Scientist: How does this 85-residue minibinder sit on its target, acyl-CoA thioesterase 7 from Clupeocephala?

Target: QAPSSLRLLLSPLSLRLHRVTMKLMDEVAGIVAARHCKTNIVTASVDAINFHRKIKKGCVITVSGRMTFTSNKSIEIEVFVDADPLVEAEKGKYRAVTAFFTYISLDKENKPLLVPPLKVSEEEQKRFEEGKARYLQNKAKRLADKECQQ

Starting design: MAEELVLAALRKALEKAGKDKAMIFESPMGPMFAYIEGNILHLVVPLDEEAFRELYKELKKKKPSREMPLSEVEKILKKFIKRFR

Modelled complex:
């Protein structure tokens, strides 16, 4: 008989890799957002999700998050997932998933709060401008969708 | 169900981690570990027992030079986990 208890735990009971991966990404991004805002937060959107490569069993994944952009009431976190099969570490590592998570800061009455501005170094300026572009695109889409419904 | 088990295991592992700069958590999926390096939060997750054993060997050889206390990481994760309750 196979080592059934461990395989059942890891294979059939606990993992659909895409759902677990997305949940871990949201958790990492949420922690980054909460650390910055120091308030309650809620996920407003997940954008530009790219599943570049399939994550295989036997990998160690690293889920990483960093702030890229803030508006008055929202914060954007870039999240990426790297997979390492550990067998050929240098040539086996690959970027599997990328996405951008946007959160809104809330007070105790669930009303939007101002987000502390992101301090952006010269190295970070390009990412900030790209985040601003995503923000403006999403705002334009919401306006276009509203006009279409009329 | 699997997402809730992962969150519970991560929370329990954070409670066990102590004051080491690198926290190793035990979960139904295997151990996990979290650290902050610069402005990036990293969560490292072995996806099965074999991956865990290989990761653990590497962690024992290479301690992260992360200066953030594990208690601060734990506090951040507890706030995040409580948000889903």
């Amino acid at each position: 008989q196979a080592p059934s208890s461990l395989r059942l735990l890891l294979s059939p009971l606990s993992l659909r890799l895409h759902r677990v991966t997305m949940k871990l990404m949201d958790e990492v991004a949420g922690i980054v957002a909460a650390r910055h805002c120091k308030t309650n937060i809620v996920t407003a959107s997940v954008d530009a999700i790219n599943f570049h490569r399939k994550i295989k069993k036997g990998c160690v994944i690293t889920v990483s998050g960093r702030m890229t952009f803030t508006s008055n009431k929202s914060i954007e976190i870039e999240v990426f997932v790297d997979a390492d099969p550990l067998v050929e570490a240098e040539k086996g590592k690959y970027r599997a998933v990328t996405a951008f998570f946007t959160y809104i800061s809330l007070d105790k009455e669930n009303k939007p709060l101002l987000v502390p501005p992101l301090k952006v170094s010269e190295e970070e300026q390009k990412r900030f401008e790209e985040g601003k572009a995503r923000y403006l695109q999403n705002k334009a889409k919401r306006l276009a969708d509203k006009e279409c419904q009329q | 169900m699997a997402e809730e088990l992962v969150l519970a295991a991560l929370r329990k592992a954070l409670e066990k981690a102590g004051k080491d700069k690198a926290m190793i958590f035990e979960s139904p999926m295997g151990p996990m570990f979290a650290y902050i390096e610069g402005n990036i939060l990293h969560l490292v997750v072995p996806l099965d027992e074999e991956a865990f054993r290989e990761l653990y060997k590497e962690l024992k050889k290479k301690k992260p030079s992360r200066e953030m206390p594990l208690s601060e990481v734990e506090k951040i994760l507890k706030k995040f986990i409580k948000r889903f309750r």

Colleague: The binder's third strand extends a target sheet, with Leu41, Leu43, Val45 and the following loop's Leu47 hydrogen-bonding through their backbones to target Gly65, Val63, Ile61 and Cys59. Leu41 also rests against Val28, Ile31 and Val32 on a target helix. All structures and binding changes here are computed predictions, not observations.

Scientist: Call the best design so far the template. What does Phe80Tyr do to it?

Colleague: It is predicted to weaken binding. The binder shifts, but neither ring at this third-helix position holds a target contact, so the cause is unclear.

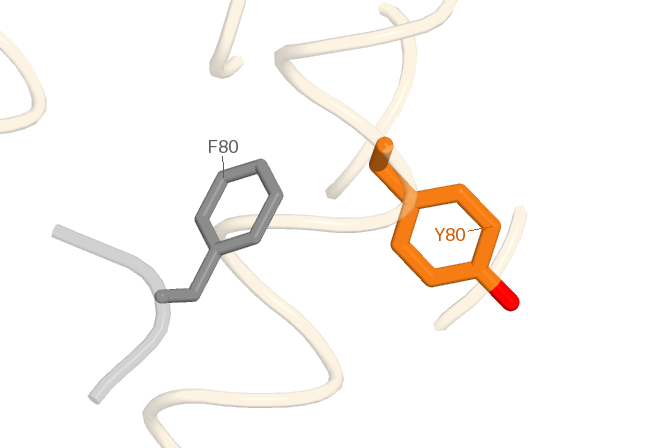
Phe80Tyr is overlaid on the new pose, old side chain gray and new orange, with no target residue (otherwise blue) near enough to draw. In every panel, a dashed line is a polar contact in that particular model; the text counts only contacts that most of the models share.

Scientist: And Ile76Leu/Phe80Ile, in the same helix?

Colleague: The pair is predicted to be neutral. Although the pose moves, both positions stay hydrophobic and without lasting target contact.

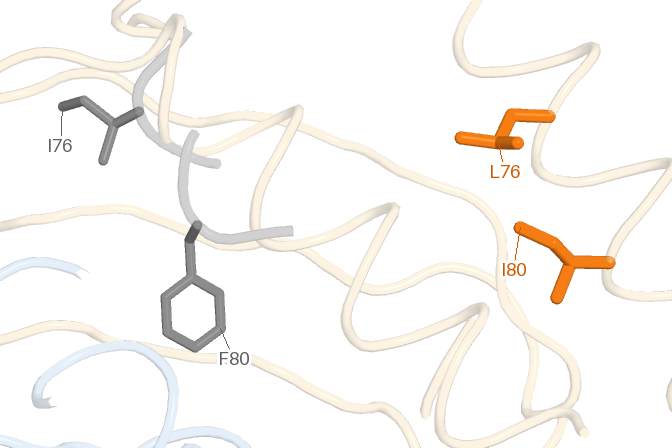
Ile76Leu/Phe80Ile is overlaid, with no target residue nearby.

Scientist: What about Met29Trp?

Colleague: Predicted binding is about the same. This loop methionine grazes target Leu10 and Val20; the larger indole settles against Val20 in a shifted pose, without evident benefit.

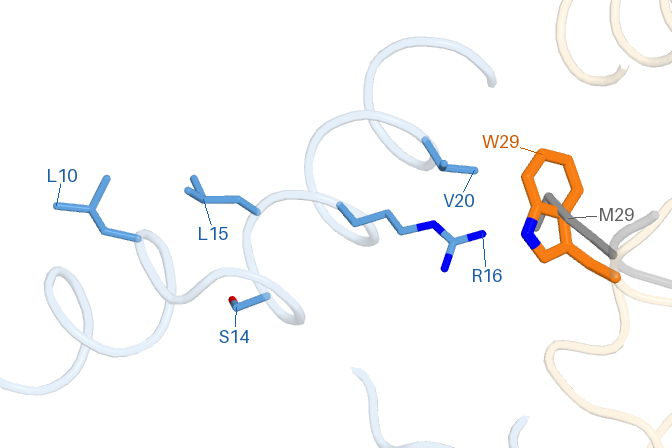
Met29Trp appears with target Leu10, Ser14, Leu15, Arg16 and Val20.

Scientist: Leu10Ile, in the first helix?

Colleague: This mutant is superior by the score and becomes the template. Leucine has no stable partner, and isoleucine only brushes target Leu24. However, the pose shifts and binder Arg11 meets target Ile31, so the altered branching may help by reseating the helix.

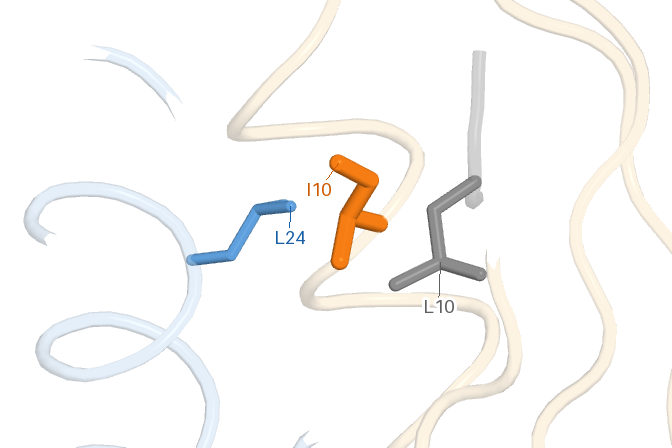
Leu10Ile is overlaid beside target Leu24.

Scientist: How does Met29Arg fare?

Colleague: The predicted effect is negligible. Methionine skims target Val20, while arginine skims Val20, Lys23 and Leu24. Tolerance of both charge and bulk suggests this position contributes little.

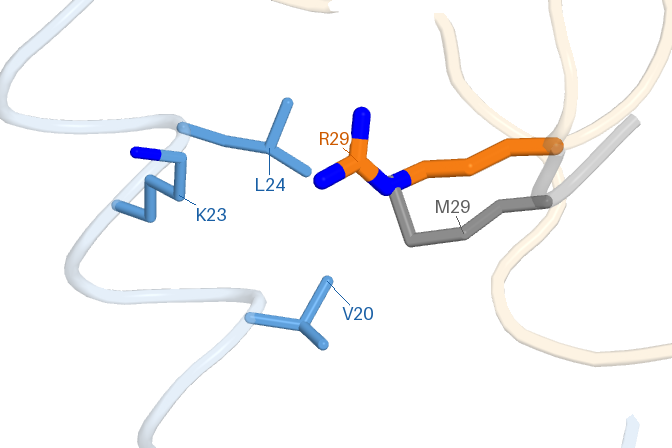
Met29Arg is shown with target Val20, Lys23 and Leu24.

Scientist: Leu7Lys/Leu41Asn/Leu43Met/Pro46Met?

Colleague: Predicted binding is far weaker. On the pairing strand, Asn41 hydrogen-bonds to target Arg35 but gives up Val28 and Ile31. Lys7 and Met43 keep their predecessors' partners, and Met46 gains packing against target Val60. A polar amide on a hydrophobic patch is a plausible cause, though the pose also moves and binder Arg11 loses its salt bridge to target Glu27.

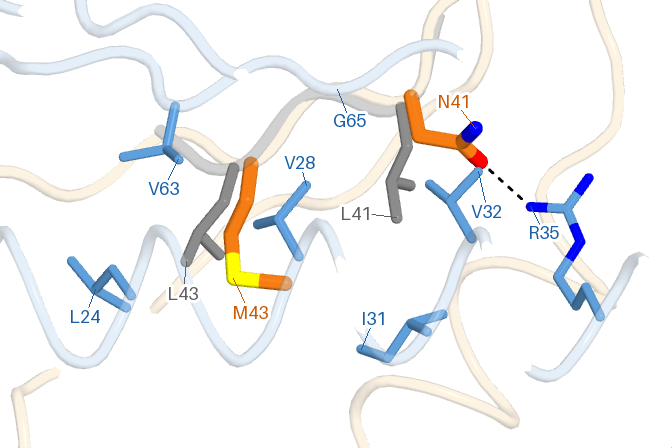
Leu41Asn/Leu43Met appears with target residues including Val28, Ile31, Val32 and Arg35.

Scientist: Glu15Leu/Ala17Leu, where the first helix runs into a loop?

Colleague: Predicted binding is far stronger, and both substitutions enter the template. Position 15 keeps its backbone hydrogen bond to target Arg35, and the backbones of binder Leu14 and Leu17 now join it. The leucines may shape the helix end so its carbonyls face the arginine, but neither can be credited alone.

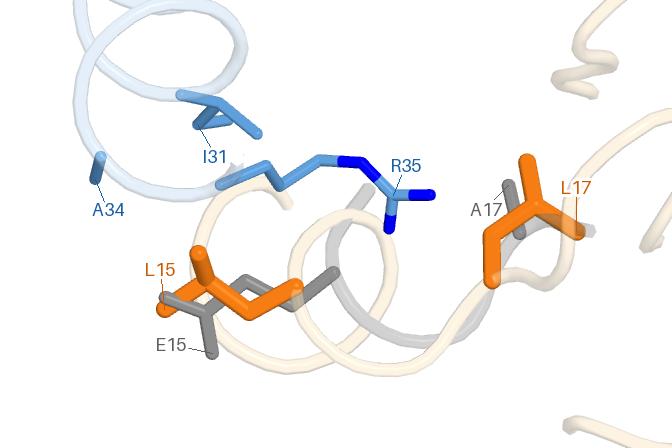
Glu15Leu/Ala17Leu is shown with target Ile31, Ala34 and Arg35.

Scientist: What happens with Pro28Trp?

Colleague: It is predicted to be deleterious. Neither residue consistently touches the target, and contacts elsewhere are both gained and lost. Proline's rigidity may help shape this loop.

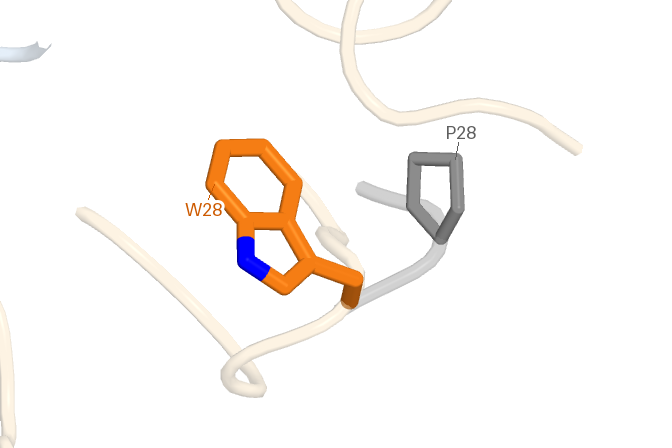
Pro28Trp is overlaid, with no target residue nearby.

Scientist: And Leu14Trp?

Colleague: The predicted effect is strongly negative. Like leucine, tryptophan lies against target Ile31 and bonds through its backbone to Arg35. The ring may be too bulky for this helix end, but the contacts don't explain so large a loss.

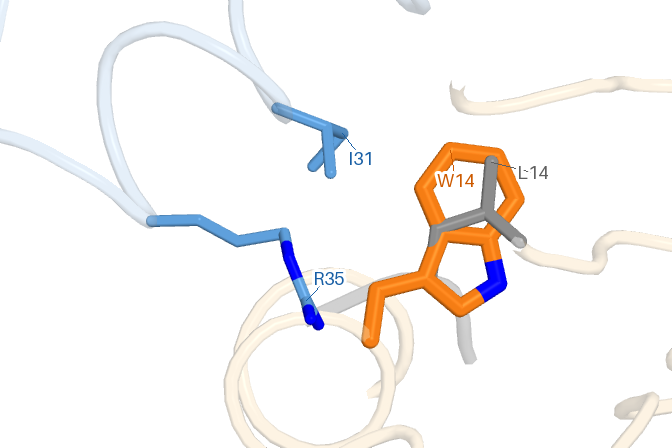
Leu14Trp appears with target Ile31 and Arg35.

Scientist: Lys16Leu/Asp48Glu?

Colleague: That mutant is far inferior by the score. Position 16 only grazes target Arg35 either way. In the loop after the pairing strand, Asp48 lies against target Gly58 and Leu86, whereas the longer glutamate moves to Lys57. Binder Ala51, Ile81 and Lys82 also lose contacts, suggesting that this flank loosens.

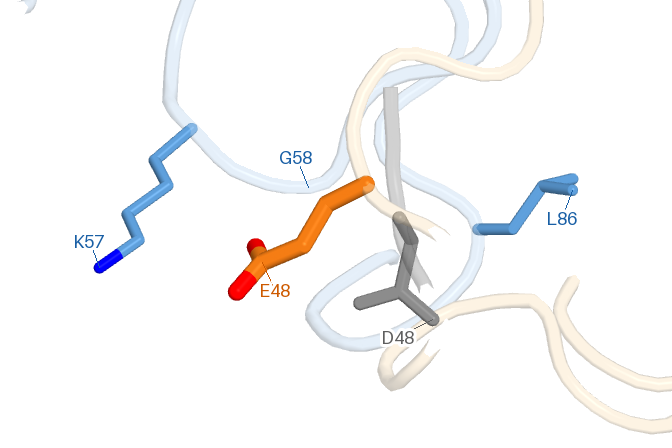
Asp48Glu is shown with target Lys57, Gly58 and Leu86.

Scientist: What about Leu14Met/Met29Phe/Leu47Phe/Leu77Ala?

Colleague: They are predicted to weaken binding greatly. Phe47 reaches target Leu17 and Val20 but loses leucine's backbone bond to Cys59, perhaps fraying the sheet as the binder shifts. Phe29 exchanges target Leu6 for Val20, Met14 keeps the old contacts, and position 77 still has none. Blame can't be assigned to one substitution.

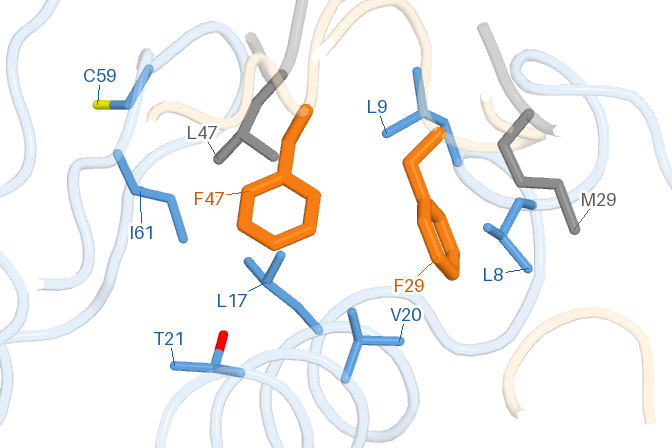
Met29Phe/Leu47Phe appears with target residues including Leu17, Val20, Cys59 and Ile61.

Scientist: Val45Ala, on the pairing strand?

Colleague: Predicted binding is much weaker. Alanine preserves the backbone bond to target Ile61 but loses valine's packing against it. Strand pairing apparently needs hydrophobic side-chain support here.

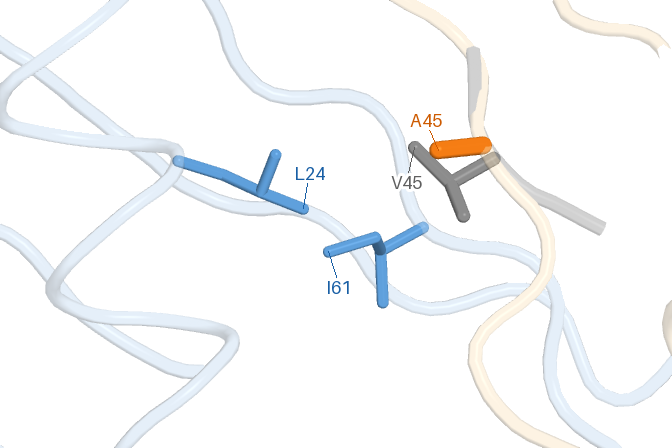
Val45Ala is shown with target Leu24 and Ile61.

Scientist: And Glu3Tyr/Arg11Thr/Ile40Leu/Leu43Met?

Colleague: The set is predicted to be highly deleterious. The first helix loses salt bridges from Glu3 to target Arg19 and from Arg11 to target Glu27, and the pose changes. Both strand substitutions retain their contacts, making the lost charge pairs the likelier cause.

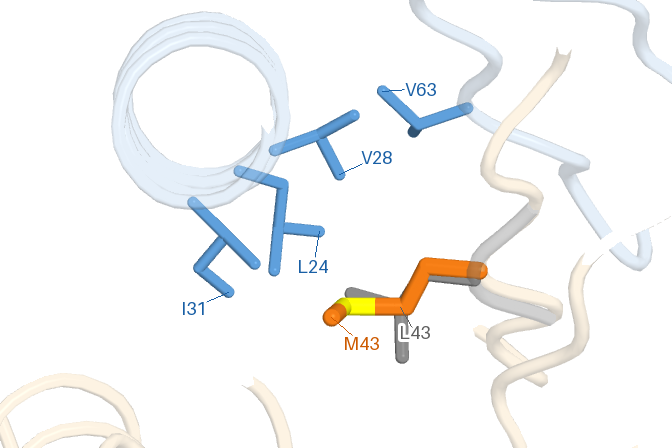
Leu43Met appears with target Leu24, Val28, Ile31 and Val63.

Scientist: Glu49Ser, in the second helix?

Colleague: Its predicted effect is negative. Glutamate has no regular partner, and serine scarcely reaches target Gly58. The cost may be indirect, since binder Ile81 and Lys82 lose their packing against target Val60, Asp84 and Val87.

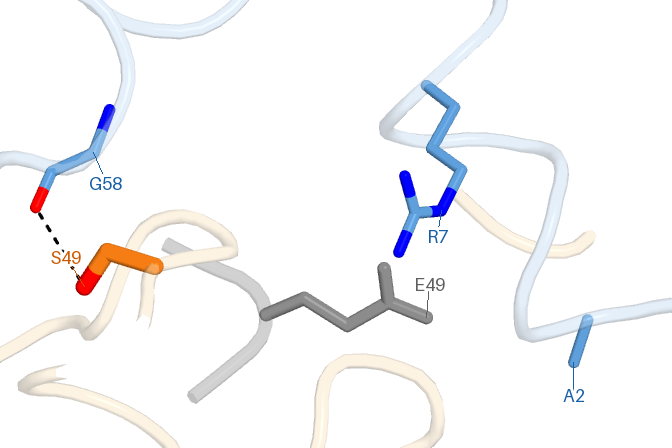
Glu49Ser is shown with target Ala2, Arg7 and Gly58.

Scientist: How about Glu3Leu/Leu41Val/Ile81Arg/Lys82Glu?

Colleague: It is inferior by the score. Val41 still covers the hydrophobic patch, and Arg81 forms a salt bridge with target Asp84. But Leu3 cannot pair with target Arg19, and Glu82 abandons target Leu86, Val87 and Ala89. In the shifted pose, binder Leu15 and Leu17 also release target Arg35. These losses presumably outweigh the gains.

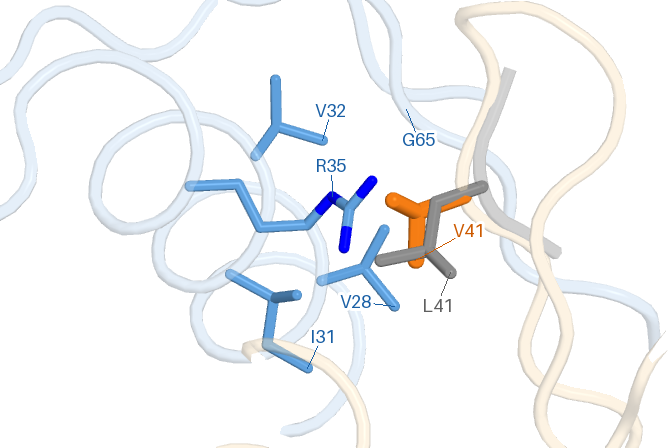
Leu41Val appears with target Val28, Ile31, Val32, Arg35 and Gly65.

Scientist: Leu17Ala/Ile36Met?

Colleague: Predicted binding is weaker. Ala17 keeps the backbone bond to target Arg35, which position 36, on the second strand, only brushes before and after. Local contacts offer no explanation, though the binder loses some distant packing against target Leu86 and Val87.

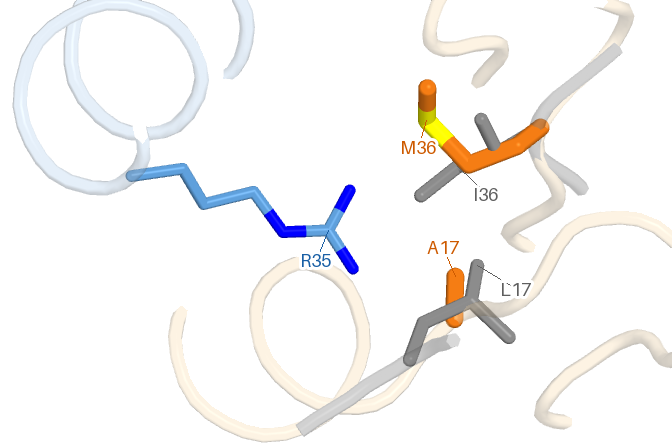
Leu17Ala/Ile36Met is shown with target Arg35.

Scientist: And His42Asn/Tyr56Arg/Ile81Arg/Arg83Lys?

Colleague: This combination is predicted to be beneficial and becomes the template. Arg81 trades isoleucine's packing against target Val60 and Asp84 for the Asp84 salt bridge previously made by binder Arg83. Lys83 disengages, possibly relieving repulsion from target Lys93. Asn42 preserves the hydrogen bond to target Ser64, and position 56 stays off the interface. Arg81 also occurs in a mutant with weaker predicted binding, so the credit belongs to the set.

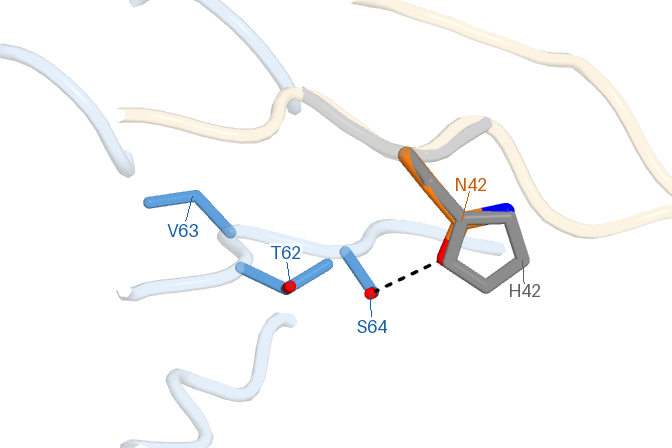
His42Asn appears with target Thr62, Val63 and Ser64.

Scientist: What does Leu17Glu do?

Colleague: It is predicted to weaken binding sharply. Glutamate forms no salt bridge with target Arg35, and binder positions 15 and 17 both lose their backbone bonds to it. Leucine and alanine can each support that bonding, so the charge may disturb the loop's shape.

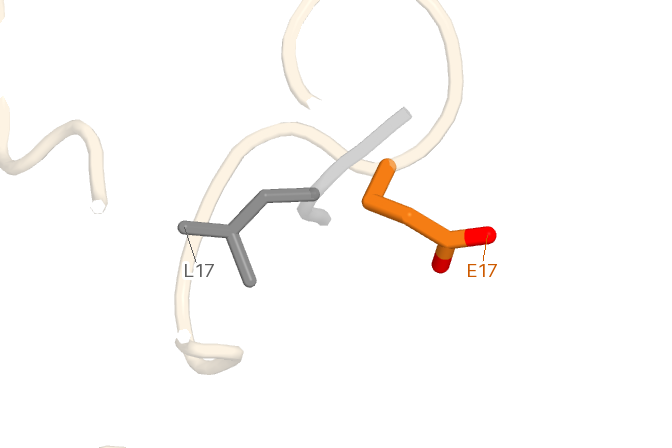
Leu17Glu is overlaid, with no target residue nearby.

Scientist: Lys16Asn/Val44Thr/Arg81Leu/Phe84Arg?

Colleague: The predicted effect is negative. Thr44 gains a hydrogen bond to target Thr62, and position 16 remains peripheral. Leu81 swaps the salt bridge with target Asp84 for contact with Leu86, while Arg84 loses phenylalanine's hold on target Val87. Either loss could contribute.

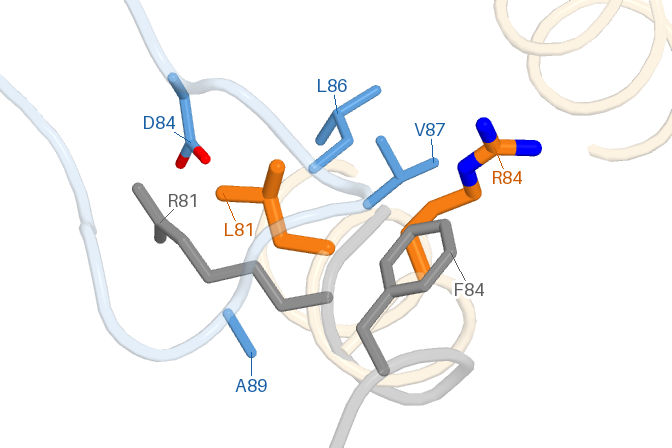
Arg81Leu/Phe84Arg is shown with target Asp84, Leu86, Val87 and Ala89.

Scientist: Which design is best overall?

Colleague: The template carrying Leu10Ile/Glu15Leu/Ala17Leu/His42Asn/Tyr56Arg/Ile81Arg/Arg83Lys. Its predicted binding is far stronger than the starting design's, and its interface is modelled with confidence.

Final design: MAEELVLAAIRKALLKLGKDKAMIFESPMGPMFAYIEGNILNLVVPLDEEAFRELRKELKKKKPSREMPLSEVEKILKKFRKKFR

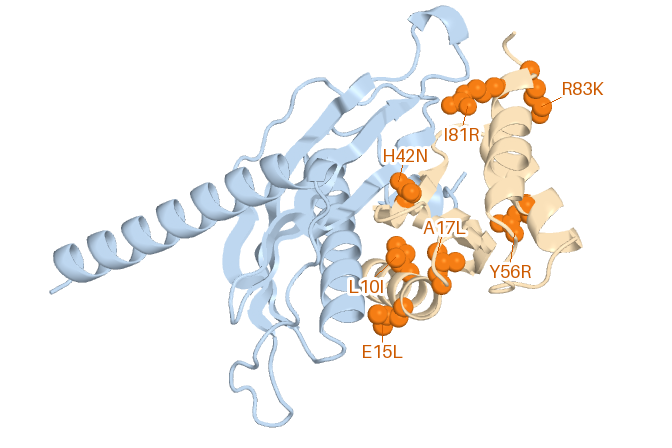
The final complex shows the target in pale blue and the binder in pale orange, with substituted side chains as orange spheres.

Scientist: So what does this target want from a binder?

Colleague: The predictions favor a strand paired along target Cys59 to Gly65, with aliphatic side chains at binder positions 41, 43, 45 and 47 and a hydrogen-bonding one at 42. In the first helix, they favor Glu3 and Arg11 opposite complementary charges, then leucines at 14, 15 and 17, whose backbones engage target Arg35. On the other flank, binder Arg81 pairs with target Asp84, while binder Phe80 and Phe84 cover target Val60, Leu86 and Val87.

Binder position 29 tolerates variety. The predictions disfavor alanine at 45, tryptophan at 14 or 28, glutamate at 17, serine at 49 and tyrosine at 80. Less directly, they argue against a polar residue at 41 and against giving up backbone bonds or salt bridges for extra packing.